A nanobody against a DUF2267 domain-containing protein

The target is a DUF2267 domain-containing protein from Methanobacterium.

Target sequence: MVKTAFSSIEKSTQKTKEWLHEMQDDLGWEDENMVYIAFRSVIQTLRDRLPLEEAIELGDELPMVMKGIYYEGYSTRHKPDKIKNREEFFQKVQEKTPKRPIKTEEATRAVFHLLENRLGGAGEIKQVRSNLPKDIQNLWKSSTSKK

Starting nanobody, numbered sequentially along the chain: QVQLVESGGGLVQAGGSLRLSCAVSGRTSDIAIMGWFRQAPGKEREFVATILLLYNVELYADSVKGRFTISRDTAKNMVFLQMNSLKIEDTALYYCAVTDSSSGRAMIRPGGMDYWGQGTQVTVSS

Predicted structure:
């Protein structure tokens, strides 16, 4: 194999670290492992809620290493999860985390904000958002300030 | 430079089972996605089941999930489709296909595939 293939892996790993550090800065969490777990749990919950074509198109927008995280355990044998509101979304996120509680709303908002910052302006993110119930769409607003 | 040979098609009664096989030969080291598509008379070719090999991700069309299972034998470069509980609407020409693209779009769209087999006919009778 040529140096170019290894360089692509290195670049994708570096880009994945940049995304996760951005998420970590947004959350203010010290534990990088919890940032990773939160990212994985939220993005996989979003994947499982989207119709097949939208889930596939979102995956195509992700860096190679993150695409691997995104697709881990994905199967269309189970129909897209029927998630009608943010509380159901948060419950699914929590089900995908270790047996330690996390601030699932905070994590969800951080991942959605990350996706908007990194992939925003493209039609794919608008399409992903429009496929969600309004209650969940409202999580894309920046509201990490104390209200 | 990749050759695909399907086998296992035939006539079967509704409710029955068939197992399709596809042997893949030639320059196979770069193949990223393998799977099955089908075309019923008068219809466009459609996705049935595919595997993204790097992550072993299996995708199934809604019309076949729970009834069909895709699998592979990595050592022999073979891919299989176990078809159970066959329905009349499963009647079609079934194609094996592969591509070196790891794009998710290639897993569900015929246009994303680089190489195709000749197809094997599956006919489900009442």
């Amino acid at each position: 194999m040529v140096k170019t293939a290894f360089s692509s892996i290195e670049k994708s790993t570096q880009k994945t670290k940049e995304w996760l550090h951005e998420m970590q800065d947004d959350l203010g969490w010290e534990d990088e492992n919890m940032v990773y777990i939160a990212f994985r749990s939220v993005i996989q919950t979003l994947r499982d809620r989207l119709p097949l074509e939208e889930a596939i198109e979102l995956g195509d927008e992700l860096p190679m290493v993150m695409k691997g995280i995104y697709y881990e355990g994905y199967s269309t044998r189970h129909k897209p999860d029927k998630i009608k509101n943010r509380e159901e979304f948060f419950q699914k996120v929590q089900e995908k985390t270790p047996k330690r509680p996390i601030k699932t709303e905070e994590a969800t908002r951080a991942v959605f904000h990350l996706l908007e910052n990194r992939l925003g302006g493209a039609g794919e993110i608008k399409q992903v958002r429009s496929n969600l119930p309004k209650d969940i769409q409202n999580l894309w607003k920046s509201s990490t300030s104390k209200k | 430079q990749v050759q695909l040979v399907e086998s296992g098609g035939g006539l079967v009664q509704a409710g029955g089972s068939l197992r399709l096989s596809c042997a893949v030969s030639g320059r196979t080291s770069d193949i990223a996605i393998m799977g099955w598509f089908r075309q019923a008379p008068g219809k466009e070719r459609e996705f049935v089941a595919t595997i993204l090999l790097l992550y072993n991700v299996e995708l199934y069309a809604d019309s076949v999930k729970g009834r069909f299972t895709i699998s592979r034998d990595t050592a022999k470069n073979m891919v299989f489709l176990q078809m159970n509980s066959l329905k009349i609407e499963d009647t079609a020409l079934y194609y094996c296909a592969v591509t070196d693209s790891s794009s998710g779009r290639a897993m569900i769209r015929p246009g994303g595939m680089d190489y195709w087999g000749q197809g094997t006919q599956v006919t489900v009778s009442s």

All structures and binding outcomes here are computed, and none has been tested by experiment.

Trial 1. Tyr55→Ser/Glu58→Asp/Leu59→Met/Gly104→Leu is predicted to destabilize the complex severely relative to the starting design, which remains the reference. In that reference, Tyr55 of CDR2 rests on target Gly68, Leu59 lies against target Leu52, Ile56 and Tyr74, and Glu58 grazes the target's 74–77 loop. The backbone of Gly104 in CDR3 hydrogen-bonds to target Asp60. The variant cannot be placed reliably, so its contacts are unknown. Losing the ring at 55 or adding bulk at 104 could each be costly.

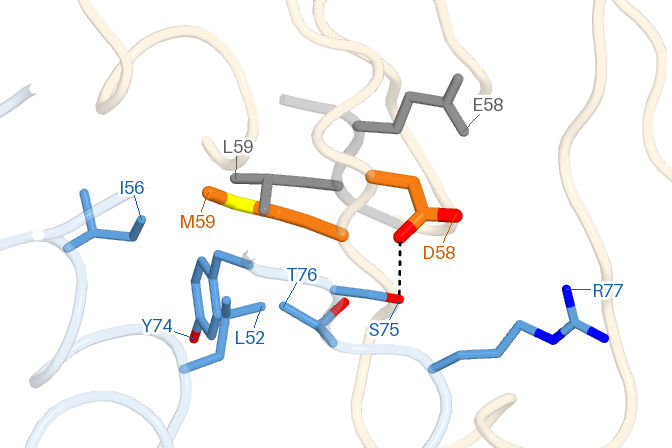
Leu59→Met and Glu58→Asp near target Leu52, Ile56 and Tyr74 to Arg77, with old side chains gray, new ones orange and target residues blue. These views use one predicted model apiece and draw its polar contacts as dashes; a bond that most other predictions lack is treated as absent in the text.

Trial 2. Tyr55→Phe/Gly104→Ala/Arg105→Lys is predicted to improve binding, and the variant becomes the reference. Phe55 reaches target Lys67 and Tyr71 as well as Gly68. Ala104 keeps the backbone hydrogen bond to target Asp60 and adds contact with Ile56 and Glu57, while Lys105, like the arginine before it, touches the target only lightly. Binder Ser103 loses its hydrogen bond to Asp60. Broader packing may explain the gain, although no single mutation can be credited.

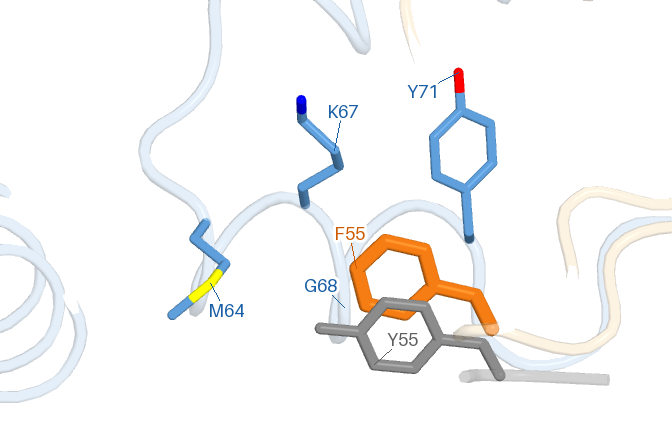
Tyr55→Phe beside target Met64, Lys67, Gly68 and Tyr71.

Trial 3. With Phe55→Gly/Ser102→Thr/Ile108→Trp, the nanobody is expected to be a much weaker binder, and the reference is kept. No dependable binding mode emerges. Glycine removes the ring that covers target Lys67, Gly68 and Tyr71, and tryptophan may be too large for the place where CDR3 Ile108 meets target Glu53 and Ile56. Ser102 only brushes target Asp60, so its replacement seems a less likely cause.

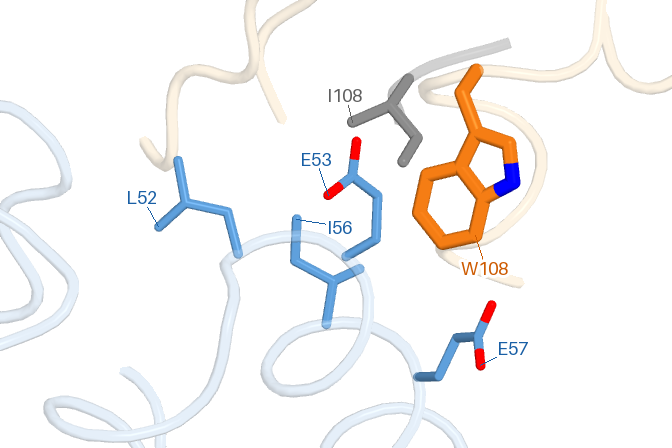
Ile108→Trp with target Leu52, Glu53, Ile56 and Glu57.

Trial 4. Leu52→Phe/Leu59→Pro/Ser103→Asp/Ile108→Gly is expected to hurt badly and is discarded. The variant's position on the target is uncertain. In the reference, binder Leu52 contacts target Tyr71, Leu59 contacts target Leu52 and Ile56, and Ile108 contacts target Glu53 and Ile56. Proline may distort the strand at 59, glycine strips away the side chain at 108, and Asp103 would bring a negative charge near target Asp60.

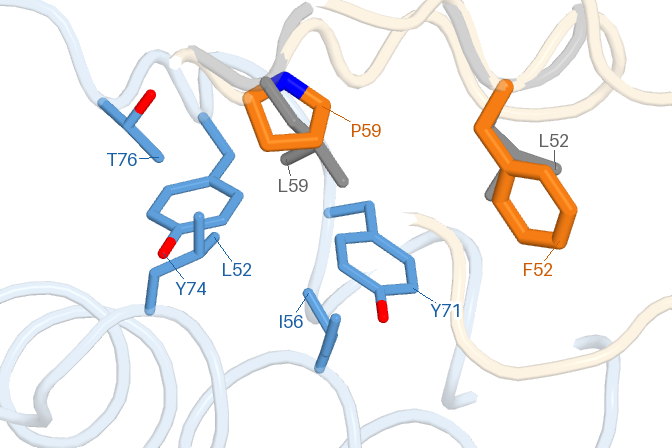
Leu59→Pro and Leu52→Phe, overlaid on the earlier design's pose, with target Leu52, Ile56, Tyr71, Tyr74 and Thr76.

Trial 5. Ser102→Pro alone is predicted to impair binding, so the reference stands. The serine makes only glancing contact with target Asp60, and the variant has no well-defined placement, so contacts do not explain the loss. Proline restricts the backbone and may alter the shape of CDR3 in this sequence context.

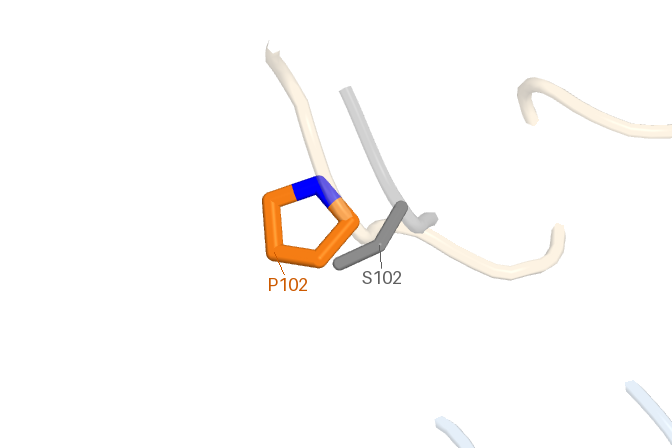
Ser102→Pro, with no target residue close enough to be drawn.

Trial 6. Phe55→Gly/Val57→Ile/Lys105→Arg is predicted to destabilize the complex greatly and is not retained. The prediction settles on no clear arrangement. Isoleucine only modestly enlarges CDR2 Val57, which lies against target Tyr71 and Tyr74, and Arg105 restores the starting residue at a site of slight contact. Removal of the Phe55 ring from the target helix is the most plausible cause, though it is not isolated.

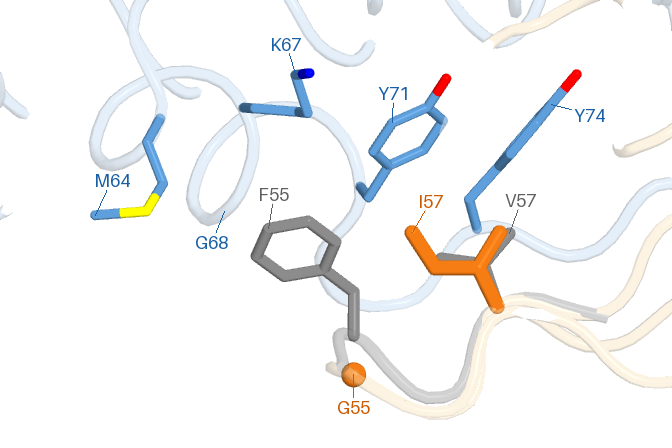
Phe55→Gly and Val57→Ile, overlaid on the earlier design's pose, with target Lys67, Gly68, Tyr71 and Tyr74.

Trial 7. Asp100→Arg is expected to make little difference, and the reference is unchanged. Neither side chain at this CDR3 position holds a lasting contact with the target, which may be why charge reversal is tolerated. Elsewhere, binder Val57 loses its contact with target Tyr74 and binder Glu58 its salt bridge with target Arg77, without an evident net cost.

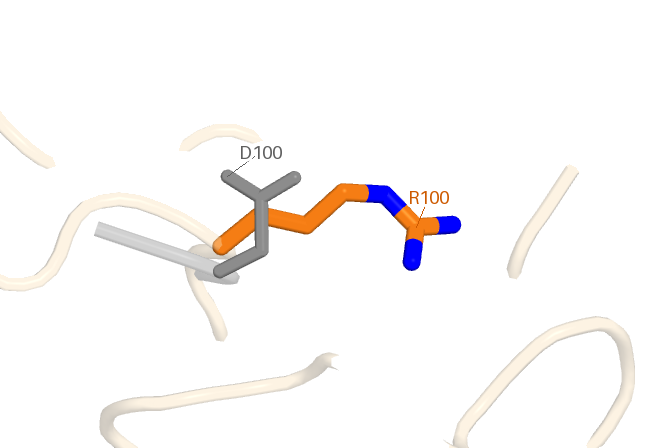
Asp100→Arg, with no target residue near enough to show.

Trial 8. The CDR2 set Phe55→Ile/Val57→Ala/Glu58→Ala/Leu59→Val is predicted to impair binding severely and is dropped. The variant cannot be positioned with confidence. Each mutation shrinks a contacting side chain: Phe55 and Val57 share target Tyr71, Glu58 pairs with target Arg77, and Leu59 reaches target Leu52 and Ile56. The replacements are nonpolar but are probably too small together to fill the same space.

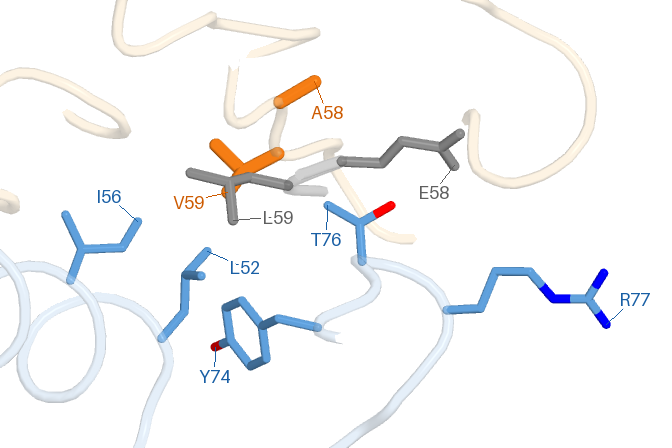
Leu59→Val and Glu58→Ala with target Leu52, Ile56, Tyr74, Thr76 and Arg77.

Trial 9. Phe55→Leu/Glu58→Met/Lys105→Arg is expected to give a far weaker binder, leaving the reference in place. Its contacts cannot be resolved. Methionine cannot reproduce the salt bridge from Glu58 to target Arg77, but that bridge disappears at little cost in trial 7. Suspicion therefore falls more on Leu55, which lacks the flat face that phenylalanine presents to target Gly68.

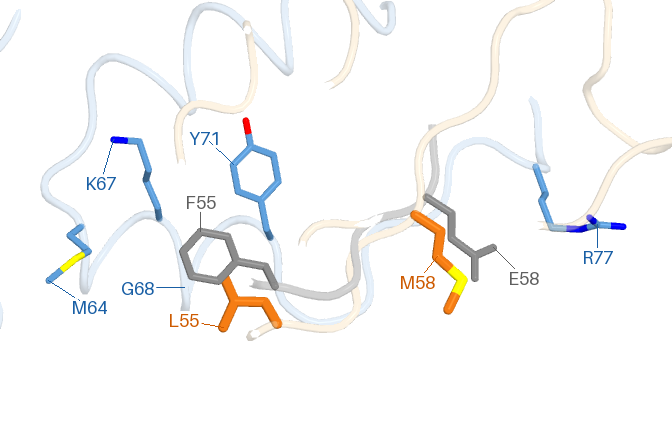
Phe55→Leu and Glu58→Met with target Lys67, Gly68, Tyr71 and Arg77.

Trial 10. Leu52→Met/Phe55→Tyr/Glu58→Asp/Ser102→Asn is predicted to leave binding about the same and is not adopted. Binder Met52 still contacts target Tyr71, and Tyr55 covers target Lys67, Gly68 and Tyr71 as phenylalanine does, suggesting that either ring can serve. The shorter Asp58 gives up the salt bridge to target Arg77 and merely grazes Thr76. Asn102, like serine, makes only faint contact with target Asp60.

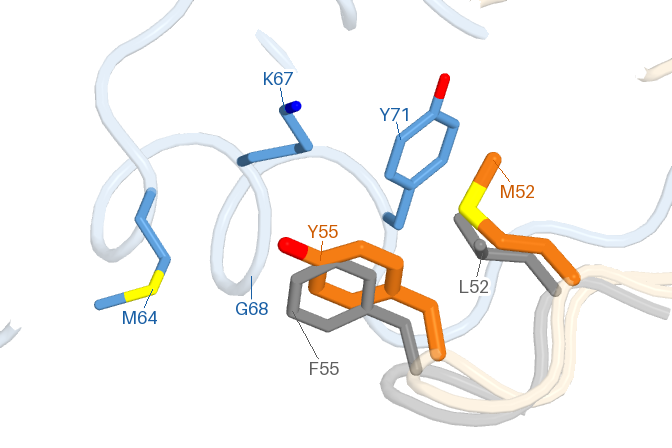
Phe55→Tyr and Leu52→Met with target Met64, Lys67, Gly68 and Tyr71.

Trial 11. Ala32→Asn/Leu53→Val/Asp100→Arg/Ser102→Pro is predicted to stabilize the complex, and all four mutations pass into the new reference. None of the new residues, in CDR1, CDR2 or CDR3, contacts the target consistently. Instead, binder Ser103 regains its hydrogen bond to target Asp60, Lys105 meets target Glu57 and Leu59 meets target Thr76, while Ala104 loses contact with target Ile56 and Glu57. An indirect adjustment of the loops seems likely. Because Pro102 alone is unfavorable and Arg100 alone is neutral, their effects may depend on the accompanying mutations.

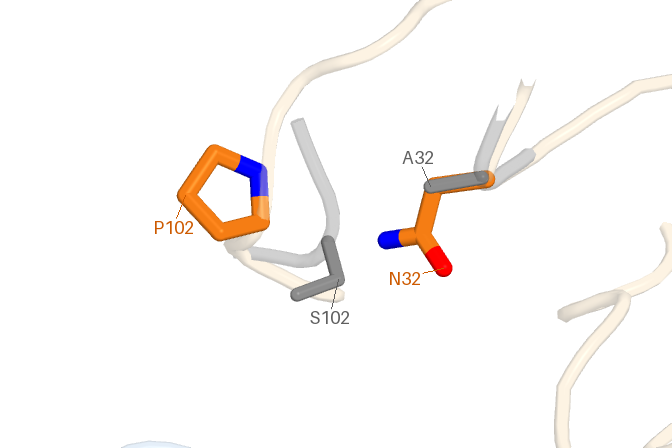
Ser102→Pro and Ala32→Asn, with no target residue close enough to appear.

Trial 12. Leu52→Met/Phe55→Gly/Ser103→Thr/Ile108→Pro is expected to hurt greatly and is rejected. No reliable complex is obtained. Met52 is tolerated in the combination of trial 10, which points toward the other mutations. Gly55 again removes the ring, Pro108 replaces an isoleucine now touching target Leu52, Glu53 and Ile56, and the added methyl of Thr103 could disturb the hydrogen bond to target Asp60.

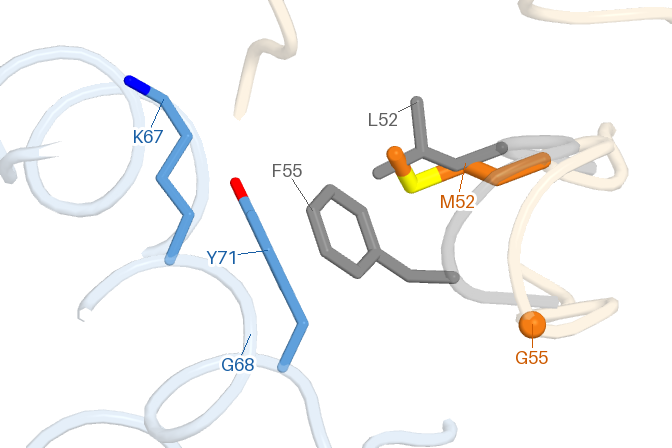
Phe55→Gly and Leu52→Met, overlaid on the earlier design's pose, with target Lys67, Gly68 and Tyr71.

Trial 13. Met107→Ala is expected to help, and this variant becomes the reference. Neither methionine nor alanine at this CDR3 position engages the target steadily. Binder Lys105 gains a backbone hydrogen bond to target Asp60, while Leu59 loses contact with target Ile56 and Thr76. The smaller side chain may let CDR3 settle more favorably against Asp60.

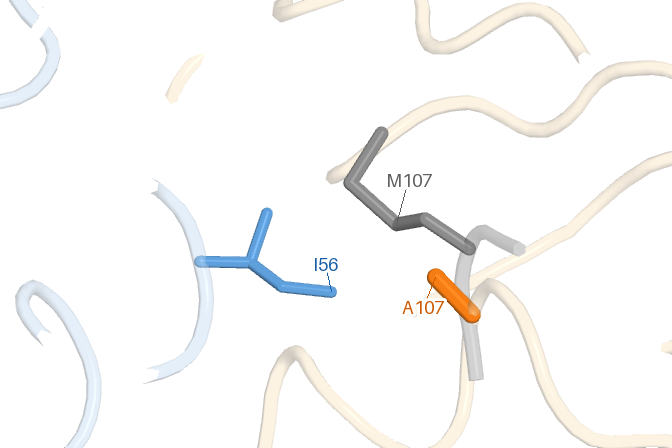
Met107→Ala near target Ile56.

Trial 14. On its own, Ile108→Gly is predicted to destabilize the complex sharply, and it is not kept. Ile108 lies against target Glu53 and Ile56, whereas glycine maintains no contact. The branched nonpolar side chain probably anchors CDR3 by covering Ile56 and the hydrocarbon part of Glu53. Glycine may also loosen the loop.

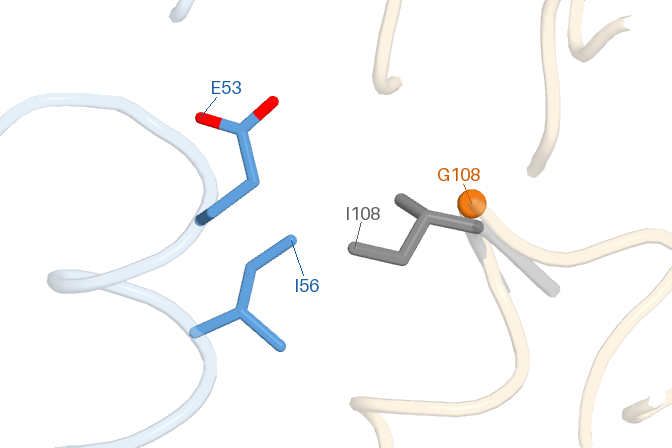
Ile108→Gly beside target Glu53 and Ile56.

Trial 15. Phe55→Leu/Leu59→Ile/Ser103→Tyr/Ile108→Asn is expected to produce a much weaker binder, so the reference holds. The binding geometry is undetermined. Leu55 removes the aromatic ring, Ile59 reshapes the contact with target Leu52, Tyr103 puts bulk where serine hydrogen-bonds to target Asp60, and Asn108 sets a polar amide against target Ile56. Their separate contributions cannot be distinguished.

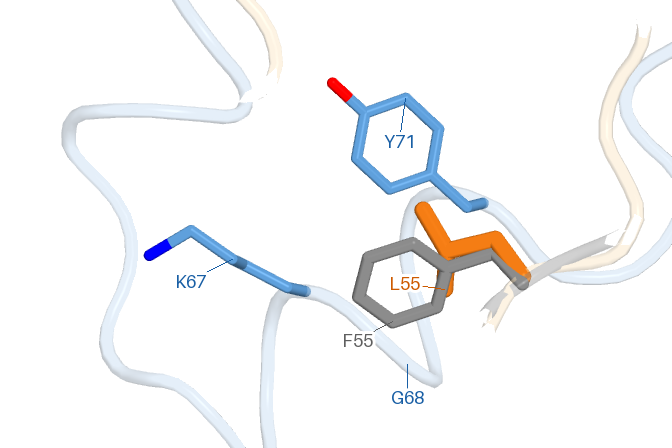
Phe55→Leu, overlaid on the earlier design's pose, with target Lys67, Gly68 and Tyr71.

Trial 16. Phe55→Leu by itself is predicted to impair binding greatly and is set aside. Leucine keeps the contact with target Tyr71 but loses Lys67 and Gly68. Binder Glu58 also loses a backbone hydrogen bond to target Thr76, and a new contact between Ile108 and target Leu52 does not compensate. Hydrophobicity alone thus seems insufficient. Gly68 has no side chain and probably leaves a flat patch of helix that a ring covers best.

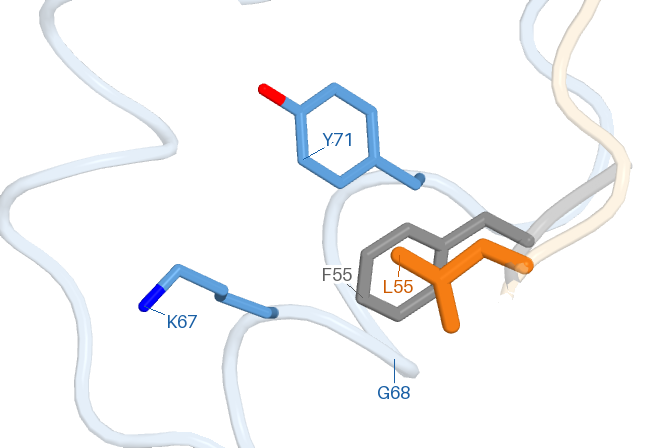
Phe55→Leu against target Lys67, Gly68 and Tyr71.

The best design is the reference from trial 13, which carries Ala32→Asn/Leu53→Val/Tyr55→Phe/Asp100→Arg/Ser102→Pro/Gly104→Ala/Arg105→Lys/Met107→Ala. It is expected to be a much stronger binder than the starting design, although its interface is predicted with only moderate confidence.

Final sequence: QVQLVESGGGLVQAGGSLRLSCAVSGRTSDINIMGWFRQAPGKEREFVATILVLFNVELYADSVKGRFTISRDTAKNMVFLQMNSLKIEDTALYYCAVTRSPSAKAAIRPGGMDYWGQGTQVTVSS

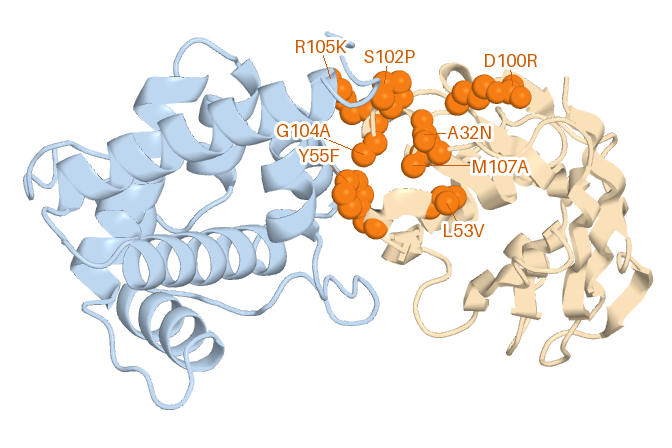
The whole final complex, with the target pale blue, the binder pale orange and side chains that differ from the start as orange spheres.

Against this target, the predictions most clearly favor an aromatic ring at binder position 55, Phe or Tyr, over target Lys67, Gly68 and Tyr71, and isoleucine at 108 against target Glu53 and Ile56. Nonpolar residues surround these anchors: binder Leu52 and Val57 meet target Tyr71, Val57 also meets Tyr74, and Leu59 and framework Phe47 meet target Leu52.

On the target's acidic helix, the favored design uses small residues at 103 and 104, with Ser103 and the backbones of Ala104 and Lys105 hydrogen-bonding to Asp60. Binder Arg109 forms salt bridges with target Glu53 and Glu57. At the target loop, binder Glu58 bonds to Thr76 and Arg77, Tyr60 to Arg77, and Lys65 to the backbone of Lys79, although the Glu58 salt bridge appears dispensable. Outside direct contact, alanine is preferred to methionine at 107, and proline at 102 is favored only in combination.

The predictions argue against nonaromatic residues at 55 and against removing the side chain at 108. Other replacements at 108, changes at 59 or 103, and leucine at 104 also warrant caution, but they appear only in unfavorable combinations, so their individual costs are unknown.